Editing a nanobody against an N-acetyltransferase domain

The surface covered by this nanobody ran across helices, strands and loops of an N-acetyltransferase domain-containing protein from Bacillales. It offered hydrophobic side chains, exposed backbone groups and several polar or positively charged residues.

Target sequence: MQYQLYEGMPPEDVIEQIMNLYETIFQTSSENIRNKMQKVDRLLVLVALDNGKVVGFKLGYEQGANEFYSCIGGVDSAYRRQGIGSTLMTMQHDTG

Starting nanobody: QVQLQESGGGLEQPGGSLRLSCATSGVSSSGYAVGWYRQAPGKQRELVATFIGAFFIDYADFVEGRFTISRDNAKNTVYLQMNGLRPEDTAVYYCHALSMGEYGEDYEHYWGQGTQVTVSS

This is the structural model for those sequences.
């Protein structure tokens, strides 16, 4: 399991996988969250990768100096209880 | 026990308004998803509007600014204000909740019984 931090918008192939997982978990279109990601200051995107497959993500952004907001996250249901969610949360806390 | 109970449906004329309410119990209000879906006869259930987390709101494209989702956390109630109603808005409207564990791993979907909205043609 690899973990990757992006400061700003991820590469196209990564963002498409995040949006697909978002749509699976939240059962709704990802268009609005994708648009918000393009407009926030200091977007932080954390992903968990299984051989290049995004299986978990966590989005955050900075609003004002030293204020950080965790926005949205989720883990692929097939990858639950492997510590992915807690690892993503810990990594987000450490970078914020 | 998670319970979702809708109310406020009814018959309306085109251009009219309705306000739907969903009383929630047993669902944590802390930052998952809660909102509204609808299902017309012979069609699949589709998103209308939902909160995701504390601040993000997602509206389906067909809403076109006519509907507004809101909530009163003190009353554990979610509302859908529906303005500019059209005959194609005729459907059963369902309250929906998505609960998640702290790490986004243990999520479950919950549905209310539905409330009928009918807009005359």
């Amino acid at each position: 399991m690899q973990y990757q931090l992006y400061e700003g918008m991820p590469p196209e192939d990564v963002i498409e996988q995040i949006m697909n997982l978002y749509e699976t978990i939240f059962q709704t279109s990802s268009e609005n969250i994708r648009n918000k990601m393009q407009k926030v200051d200091r977007l932080l995107v954390l992903v968990a990768l299984d051989n290049g497959k995004v299986v978990g993500f966590k989005l955050g952004y900075e609003q004002g100096a030293n204020e950080f907001y965790s926005c949205i996250g989720g883990v692929d249901s097939a990858y639950r209880r492997q510590g992915i969610g807690s690892t993503l949360m810990t990594m987000q806390h450490d970078t914020g | 026990q998670v319970q979702l109970q809708e109310s406020g449906g009814g018959l309306e004329q085109p251009g009219g308004s309705l306000r739907l309410s969903c009383a929630t119990s047993g669902v944590s209000s802390s930052g998952y998803a809660v909102g509204w879906y609808r299902q017309a006869p012979g069609k699949q259930r589709e998103l209308v509007a939902t909160f995701i987390g504390a601040f993000f709101i997602d509206y389906a494209d067909f809403v076109e600014g006519r509907f507004t989702i809101s909530r009163d956390n003190a009353k554990n109630t979610v509302y859908l204000q529906m303005n500019g109603l059209r005959p194609e808005d005729t459907a059963v409207y369902y309250c929906h909740a998505l609960s998640m564990g702290e790490y986004g791993e243990d999520y479950e979907h919950y549905w209310g019984q539905g409330t009928q909205v009918t807009v005359s043609s």

At the start, the binder's CDR2 loop lay against target Phe26, Asn32 and Ile72, while CDR3 stretched from target Ile25 to Arg80 and Met89. Residues are numbered sequentially along each chain, and every edit was to the binder. All structures and binding outcomes here were computed, not measured. Each mutant was built from and compared with the baseline, the best design up to that point.

1. The mutant carrying p.Glu102Thr and p.Asp106Gly was predicted to bind less strongly than the baseline. In CDR3, Glu102 had only grazed target Met89, while Asp106 had formed a salt bridge with target Arg80. The mutant had no reliable pose. Losing the charge pair may have hurt, but the edits were not separated.

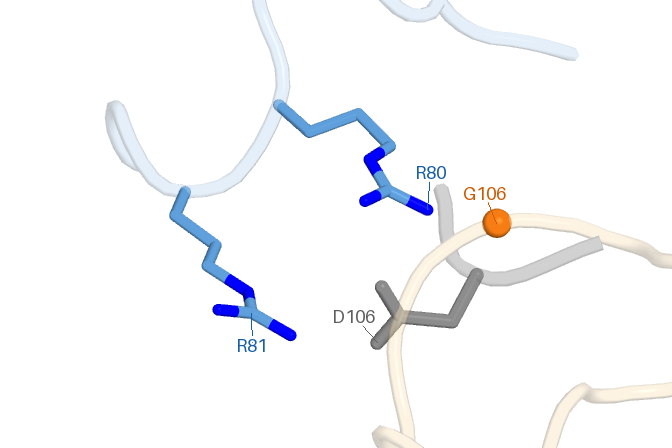
The p.Asp106Gly edit, overlaid on the earlier pose near target Arg80 and Arg81, with the old side chain gray, the new one orange and target residues blue. The close-ups each come from a single predicted structure, whose polar contacts are dashed; some don't hold up in repeat predictions, and the text doesn't count them.

2. As a result of p.Leu98His, predicted affinity fell. Leu98 in CDR3 had rested against target Phe26, and the mutant could not be placed with confidence. A polar imidazole was probably a poorer partner for that phenyl ring.

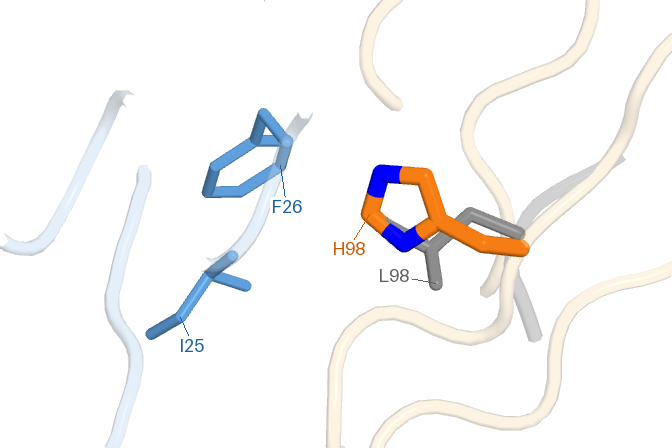
The p.Leu98His edit, overlaid on the earlier pose beside target Ile25 and Phe26.

3. For p.Ile57Pro, computed affinity diminished versus the baseline. Ile57 had no steady target contact and the mutant's pose was uncertain, so contacts did not explain this. Proline, which restricts the backbone, may have distorted CDR2.

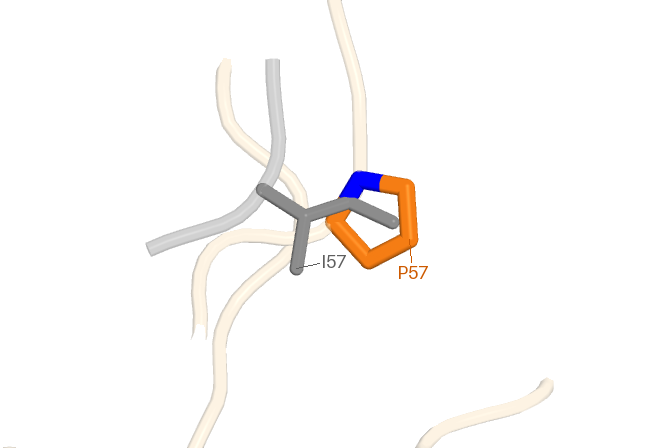
The p.Ile57Pro edit, with no target residue close enough to draw.

4. Compared with the baseline, p.Phe56Asp was predicted to reduce affinity. Phe56 in CDR2 had nestled among target Asn32, Ile33, Lys36 and Ile72. No dependable pose emerged with aspartate, whose small, charged side chain presumably could not replace the ring's packing.

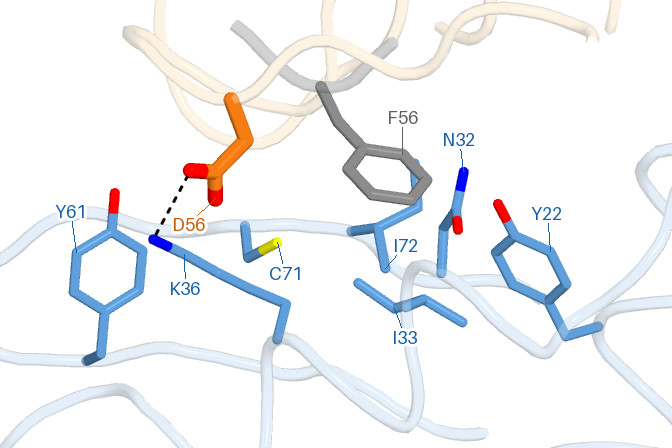
The p.Phe56Asp edit among target Asn32, Ile33, Lys36 and Ile72.

5. With p.Ile52Phe and p.Tyr59Phe, the modelled nanobody seemed to bind less strongly. In CDR2, Ile52 had sat against target Phe26 and Ile72, while Tyr59 had brushed target Asn32. The new arrangement was uncertain, and either crowding at position 52 or the missing hydroxyl at 59 could have been responsible.

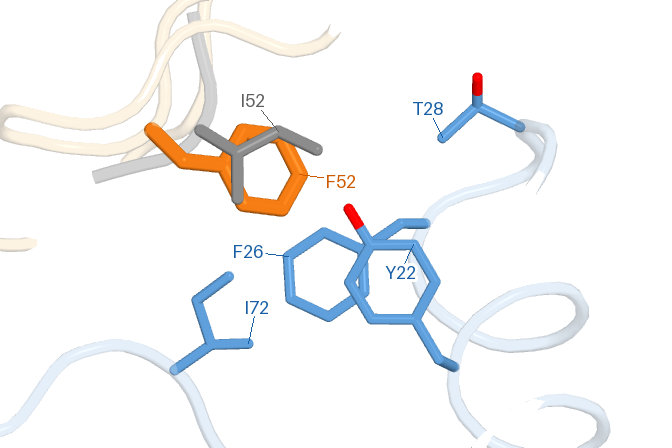
The p.Ile52Phe edit, overlaid on the earlier pose near target Phe26 and Ile72.

6. As a result of p.His109Tyr, predicted affinity rose. His109 in CDR3 had hydrogen-bonded to target Gln27 and the backbone of target Ile25. Tyrosine gave up the Gln27 bond but still lay against that residue and kept the Ile25 bond. Binder Tyr107 also gained a hydrogen bond to the target Val75 backbone, suggesting that the larger ring seated the loop better. This mutant became the baseline.

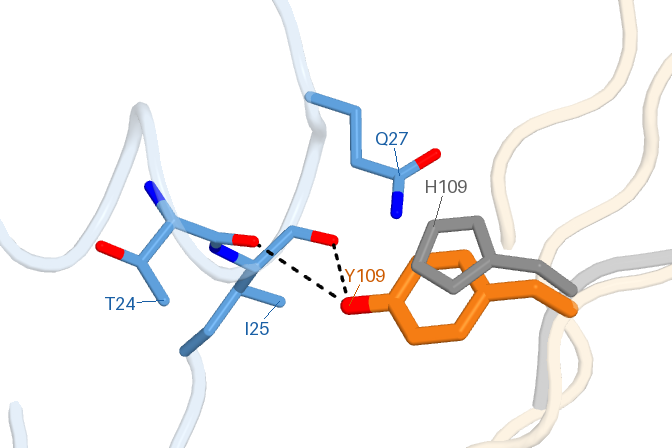
The p.His109Tyr edit beside target Thr24, Ile25 and Gln27.

7. For p.Phe56Met with p.Tyr107Asn, computed affinity diminished sharply. Met56 retained target Ile33 and Lys36 but lost Asn32 and Ile72. Asn107 lost tyrosine's packing against target Ile25 and its bond to target Val75. Binder Gly104 also lost its Val75 bond, although binder Glu105 gained one to the target Ile84 backbone. Removing either ring might have loosened the fit.

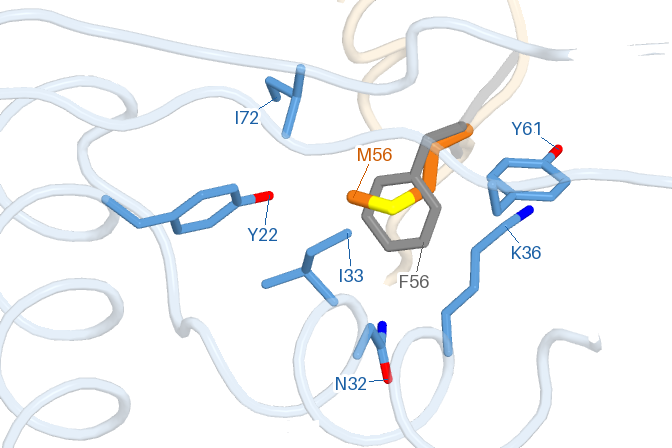
The p.Phe56Met edit among target Asn32, Ile33, Lys36 and Ile72.

8. Together, p.Asp58Gly and p.Asp106Leu were predicted to reduce affinity greatly. In the baseline, Asp58 in CDR2 hydrogen-bonded to target Thr28 and Asn32, and Asp106 paired with target Arg80 and Arg81. Neither new side chain could supply such interactions, a likely reason that the mutant lacked a convincing pose.

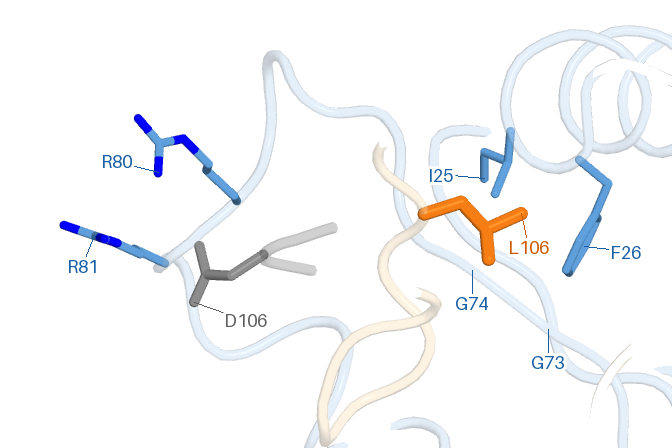
The p.Asp106Leu edit, overlaid on the earlier pose near target Arg80 and Arg81.

9. The p.Tyr109Val mutant was expected to bind far less strongly than the baseline. Its placement was unresolved, but valine was probably too short to reproduce tyrosine's contact with target Gln27, and it had no hydroxyl to offer the target Ile25 backbone.

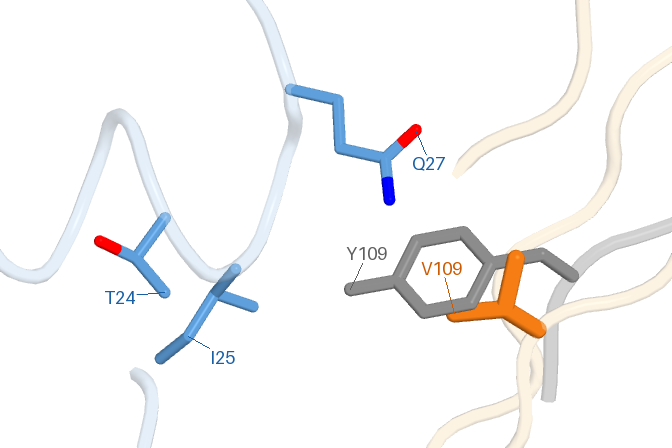
The p.Tyr109Val edit beside target Thr24, Ile25 and Gln27.

10. As a result of p.Leu98Gln, much predicted affinity was lost. Leucine had leaned on target Ile25 and Phe26, whereas glutamine yielded no trustworthy pose. As with histidine, a polar group appeared ill suited to this greasy patch.

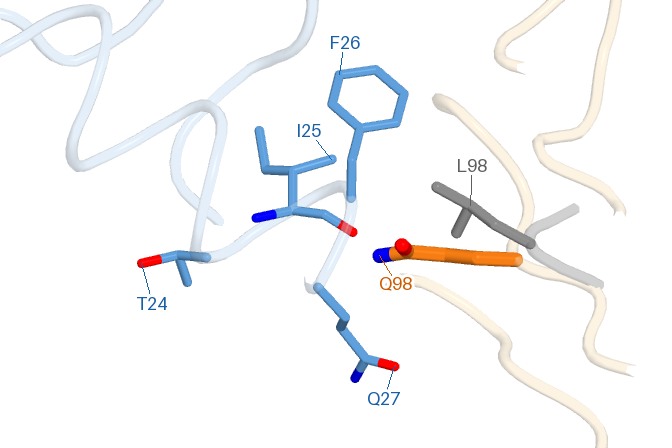
The p.Leu98Gln edit, overlaid on the earlier pose beside target Ile25 and Phe26.

11. For p.Tyr109Met, modelled affinity dropped steeply. No reliable pose remained to show whether anything replaced the contacts with target Ile25 and Gln27. Methionine was long but lacked both ring and hydroxyl, so hydrophobic reach alone seemed insufficient.

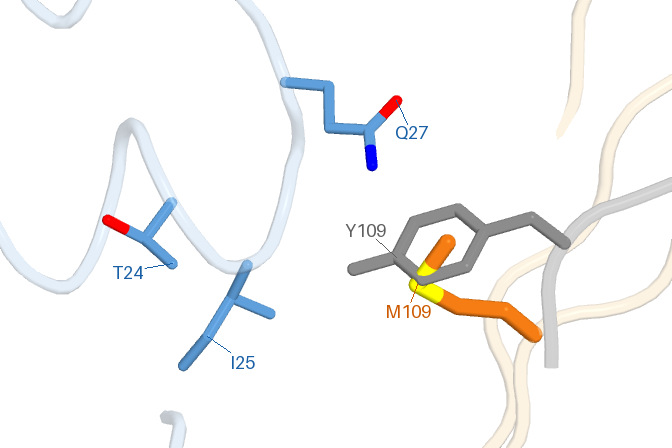
The p.Tyr109Met edit beside target Thr24, Ile25 and Gln27.

12. Compared with the baseline, p.Leu98Ile was predicted to enhance affinity. Isoleucine stayed against target Phe26 but no longer packed against target Ile25, so the contacts did not explain the gain. Branching closer to the backbone may have steadied CDR3 while keeping the site nonpolar. The edit joined p.His109Tyr in the baseline.

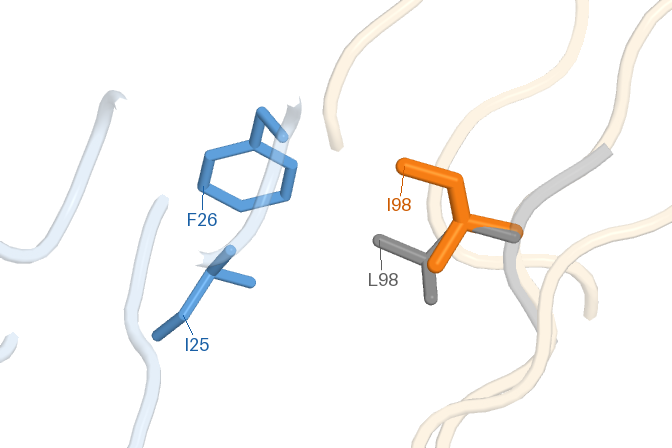
The p.Leu98Ile edit beside target Ile25 and Phe26.

13. The modelled p.Phe55Leu mutant seemed to bind about as strongly as the baseline. This CDR2 position switched its packing from target Tyr69 to Phe68, and binder Asp106 lost its salt bridge to target Arg81. One hydrophobic contact apparently stood in for another, and the edit was not kept.

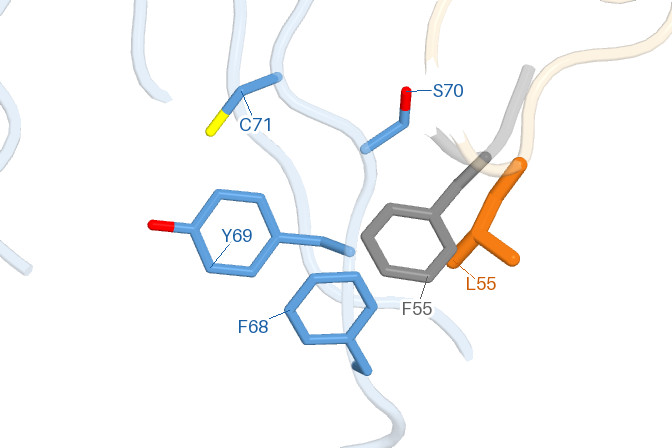
The p.Phe55Leu edit near target Phe68 and Tyr69.

14. As a result of p.Gly104Asp, computed affinity fell heavily. Gly104 in CDR3 had made a backbone-to-backbone hydrogen bond with target Val75. Aspartate instead met target Gly85 and bonded to the Ser86 backbone, while binder Met100 and Glu105 lost their packing against target Phe26 and Gly85, respectively. Making room for a side chain probably displaced the loop.

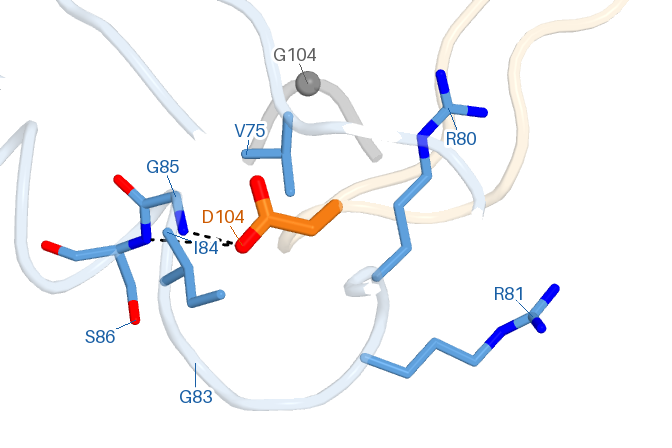
The p.Gly104Asp edit, with the old binder overlaid on the new pose, near target Val75, Gly85 and Ser86.

15. For p.Phe55Ile with p.Asp58Asn, predicted affinity was greatly diminished. Ile55 left target Tyr69 and only skimmed Lys36 and Tyr61. Asn58 kept the hydrogen bond to target Asn32 and added others to Thr28 and the Ser29 backbone. Binder Ile52 and Phe56 found new neighbours but both left target Ile72, and binder Asp106 lost target Arg81. The extra hydrogen bonds apparently could not offset this rearrangement, which either edit might have caused.

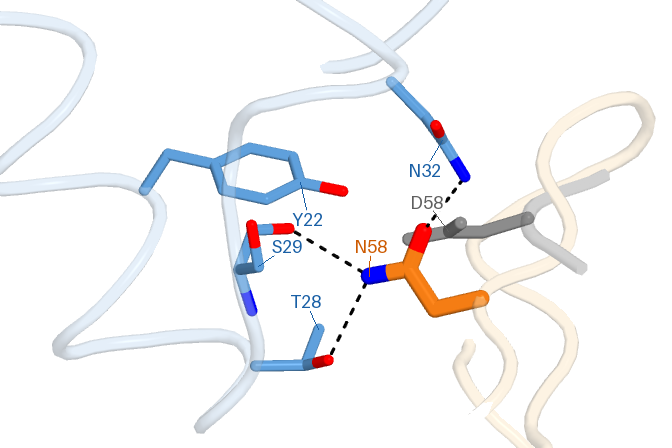
The p.Asp58Asn edit near target Thr28, Ser29 and Asn32.

16. Compared with the baseline, p.Tyr109Phe was predicted to reduce affinity severely. Without its hydroxyl, the ring lost the hydrogen bond to the target Ile25 backbone and its packing against target Gln27, although binder Ile52 gained contact with target Tyr22. Together with the valine and methionine results, this suggested that the bond anchored position 109.

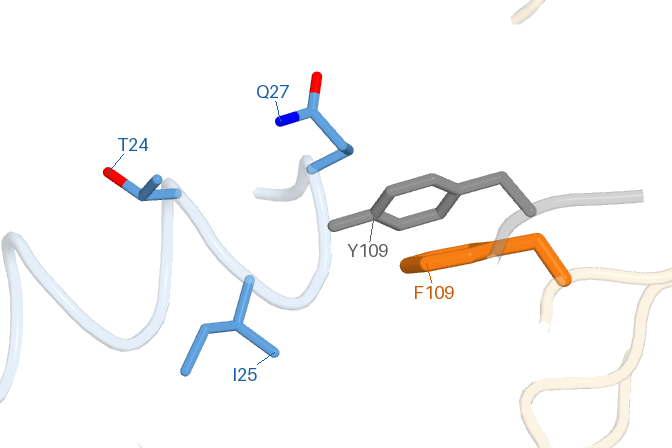
The p.Tyr109Phe edit beside target Thr24, Ile25 and Gln27.

17. The p.Ala54Trp mutant was expected to bind about as strongly as the baseline. Ala54 in CDR2 had scarcely reached target Cys71, and tryptophan found no lasting partner, while binder Phe55 shifted from target Tyr69 to Ser70. The added bulk seemed to go unused, and the baseline stood.

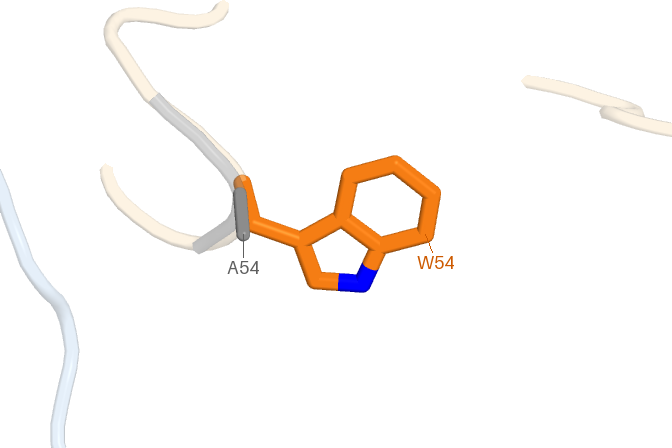
The p.Ala54Trp edit, with no target residue close enough to draw.

18. As a result of p.Phe55Asn and p.Gly101Asp, predicted affinity was gained. Asn55 exchanged packing against target Tyr69 for a hydrogen bond to target Ser70. Position 101 in CDR3 had no steady contact before or after, but neighbouring Glu102 now settled against target Met89. The new bond, a shift in CDR3 or both may have helped, and both edits were kept.

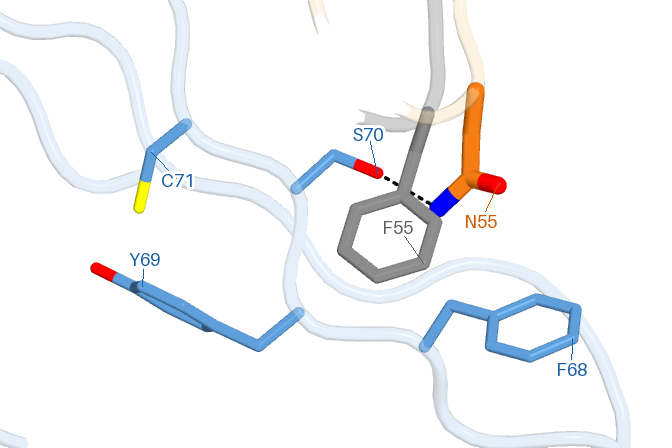
The p.Phe55Asn edit near target Tyr69 and Ser70.

The best design overall carried p.Phe55Asn, p.Leu98Ile, p.Gly101Asp and p.His109Tyr. It was predicted to bind far more strongly than the starting nanobody, through a confidently modelled interface.

Final nanobody: QVQLQESGGGLEQPGGSLRLSCATSGVSSSGYAVGWYRQAPGKQRELVATFIGANFIDYADFVEGRFTISRDNAKNTVYLQMNGLRPEDTAVYYCHAISMDEYGEDYEYYWGQGTQVTVSS

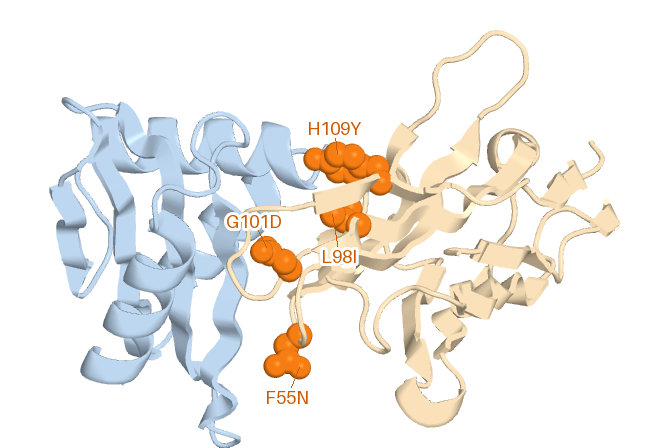
The final complex, with the target pale blue, the binder pale orange and side chains that differ from the start as orange spheres.

For this target, the predictions favored hydrophobic cover over Phe26 and Ile72, supplied by binder Tyr32, Ile52, Phe56, Ile98 and Met100. Isoleucine fared best of the residues tried at position 98. They also favored hydrogen bonds to the target's backbone: binder Tyr109 reached Ile25, Tyr37 reached Gln27, and Gly104 and Tyr107 reached Val75. Around these, binder Asp58 met target Asn32, binder Glu105 and Asp106 engaged the target's Arg80 region, and binder Tyr103 lay along the helix bearing target Met89. Several of these positions were never varied alone, so their importance remained an inference.

The predictions disfavored polar residues at binder position 98, aspartate at 56 or 104, proline at 57, and side chains at 109 that could not donate a hydrogen bond. Paired edits that removed Ile52, Asp58, Asp106 or Tyr107 also fared poorly. Positions 54 and 55 appeared to allow more freedom, with asparagine at 55 favored in combination with aspartate at 101.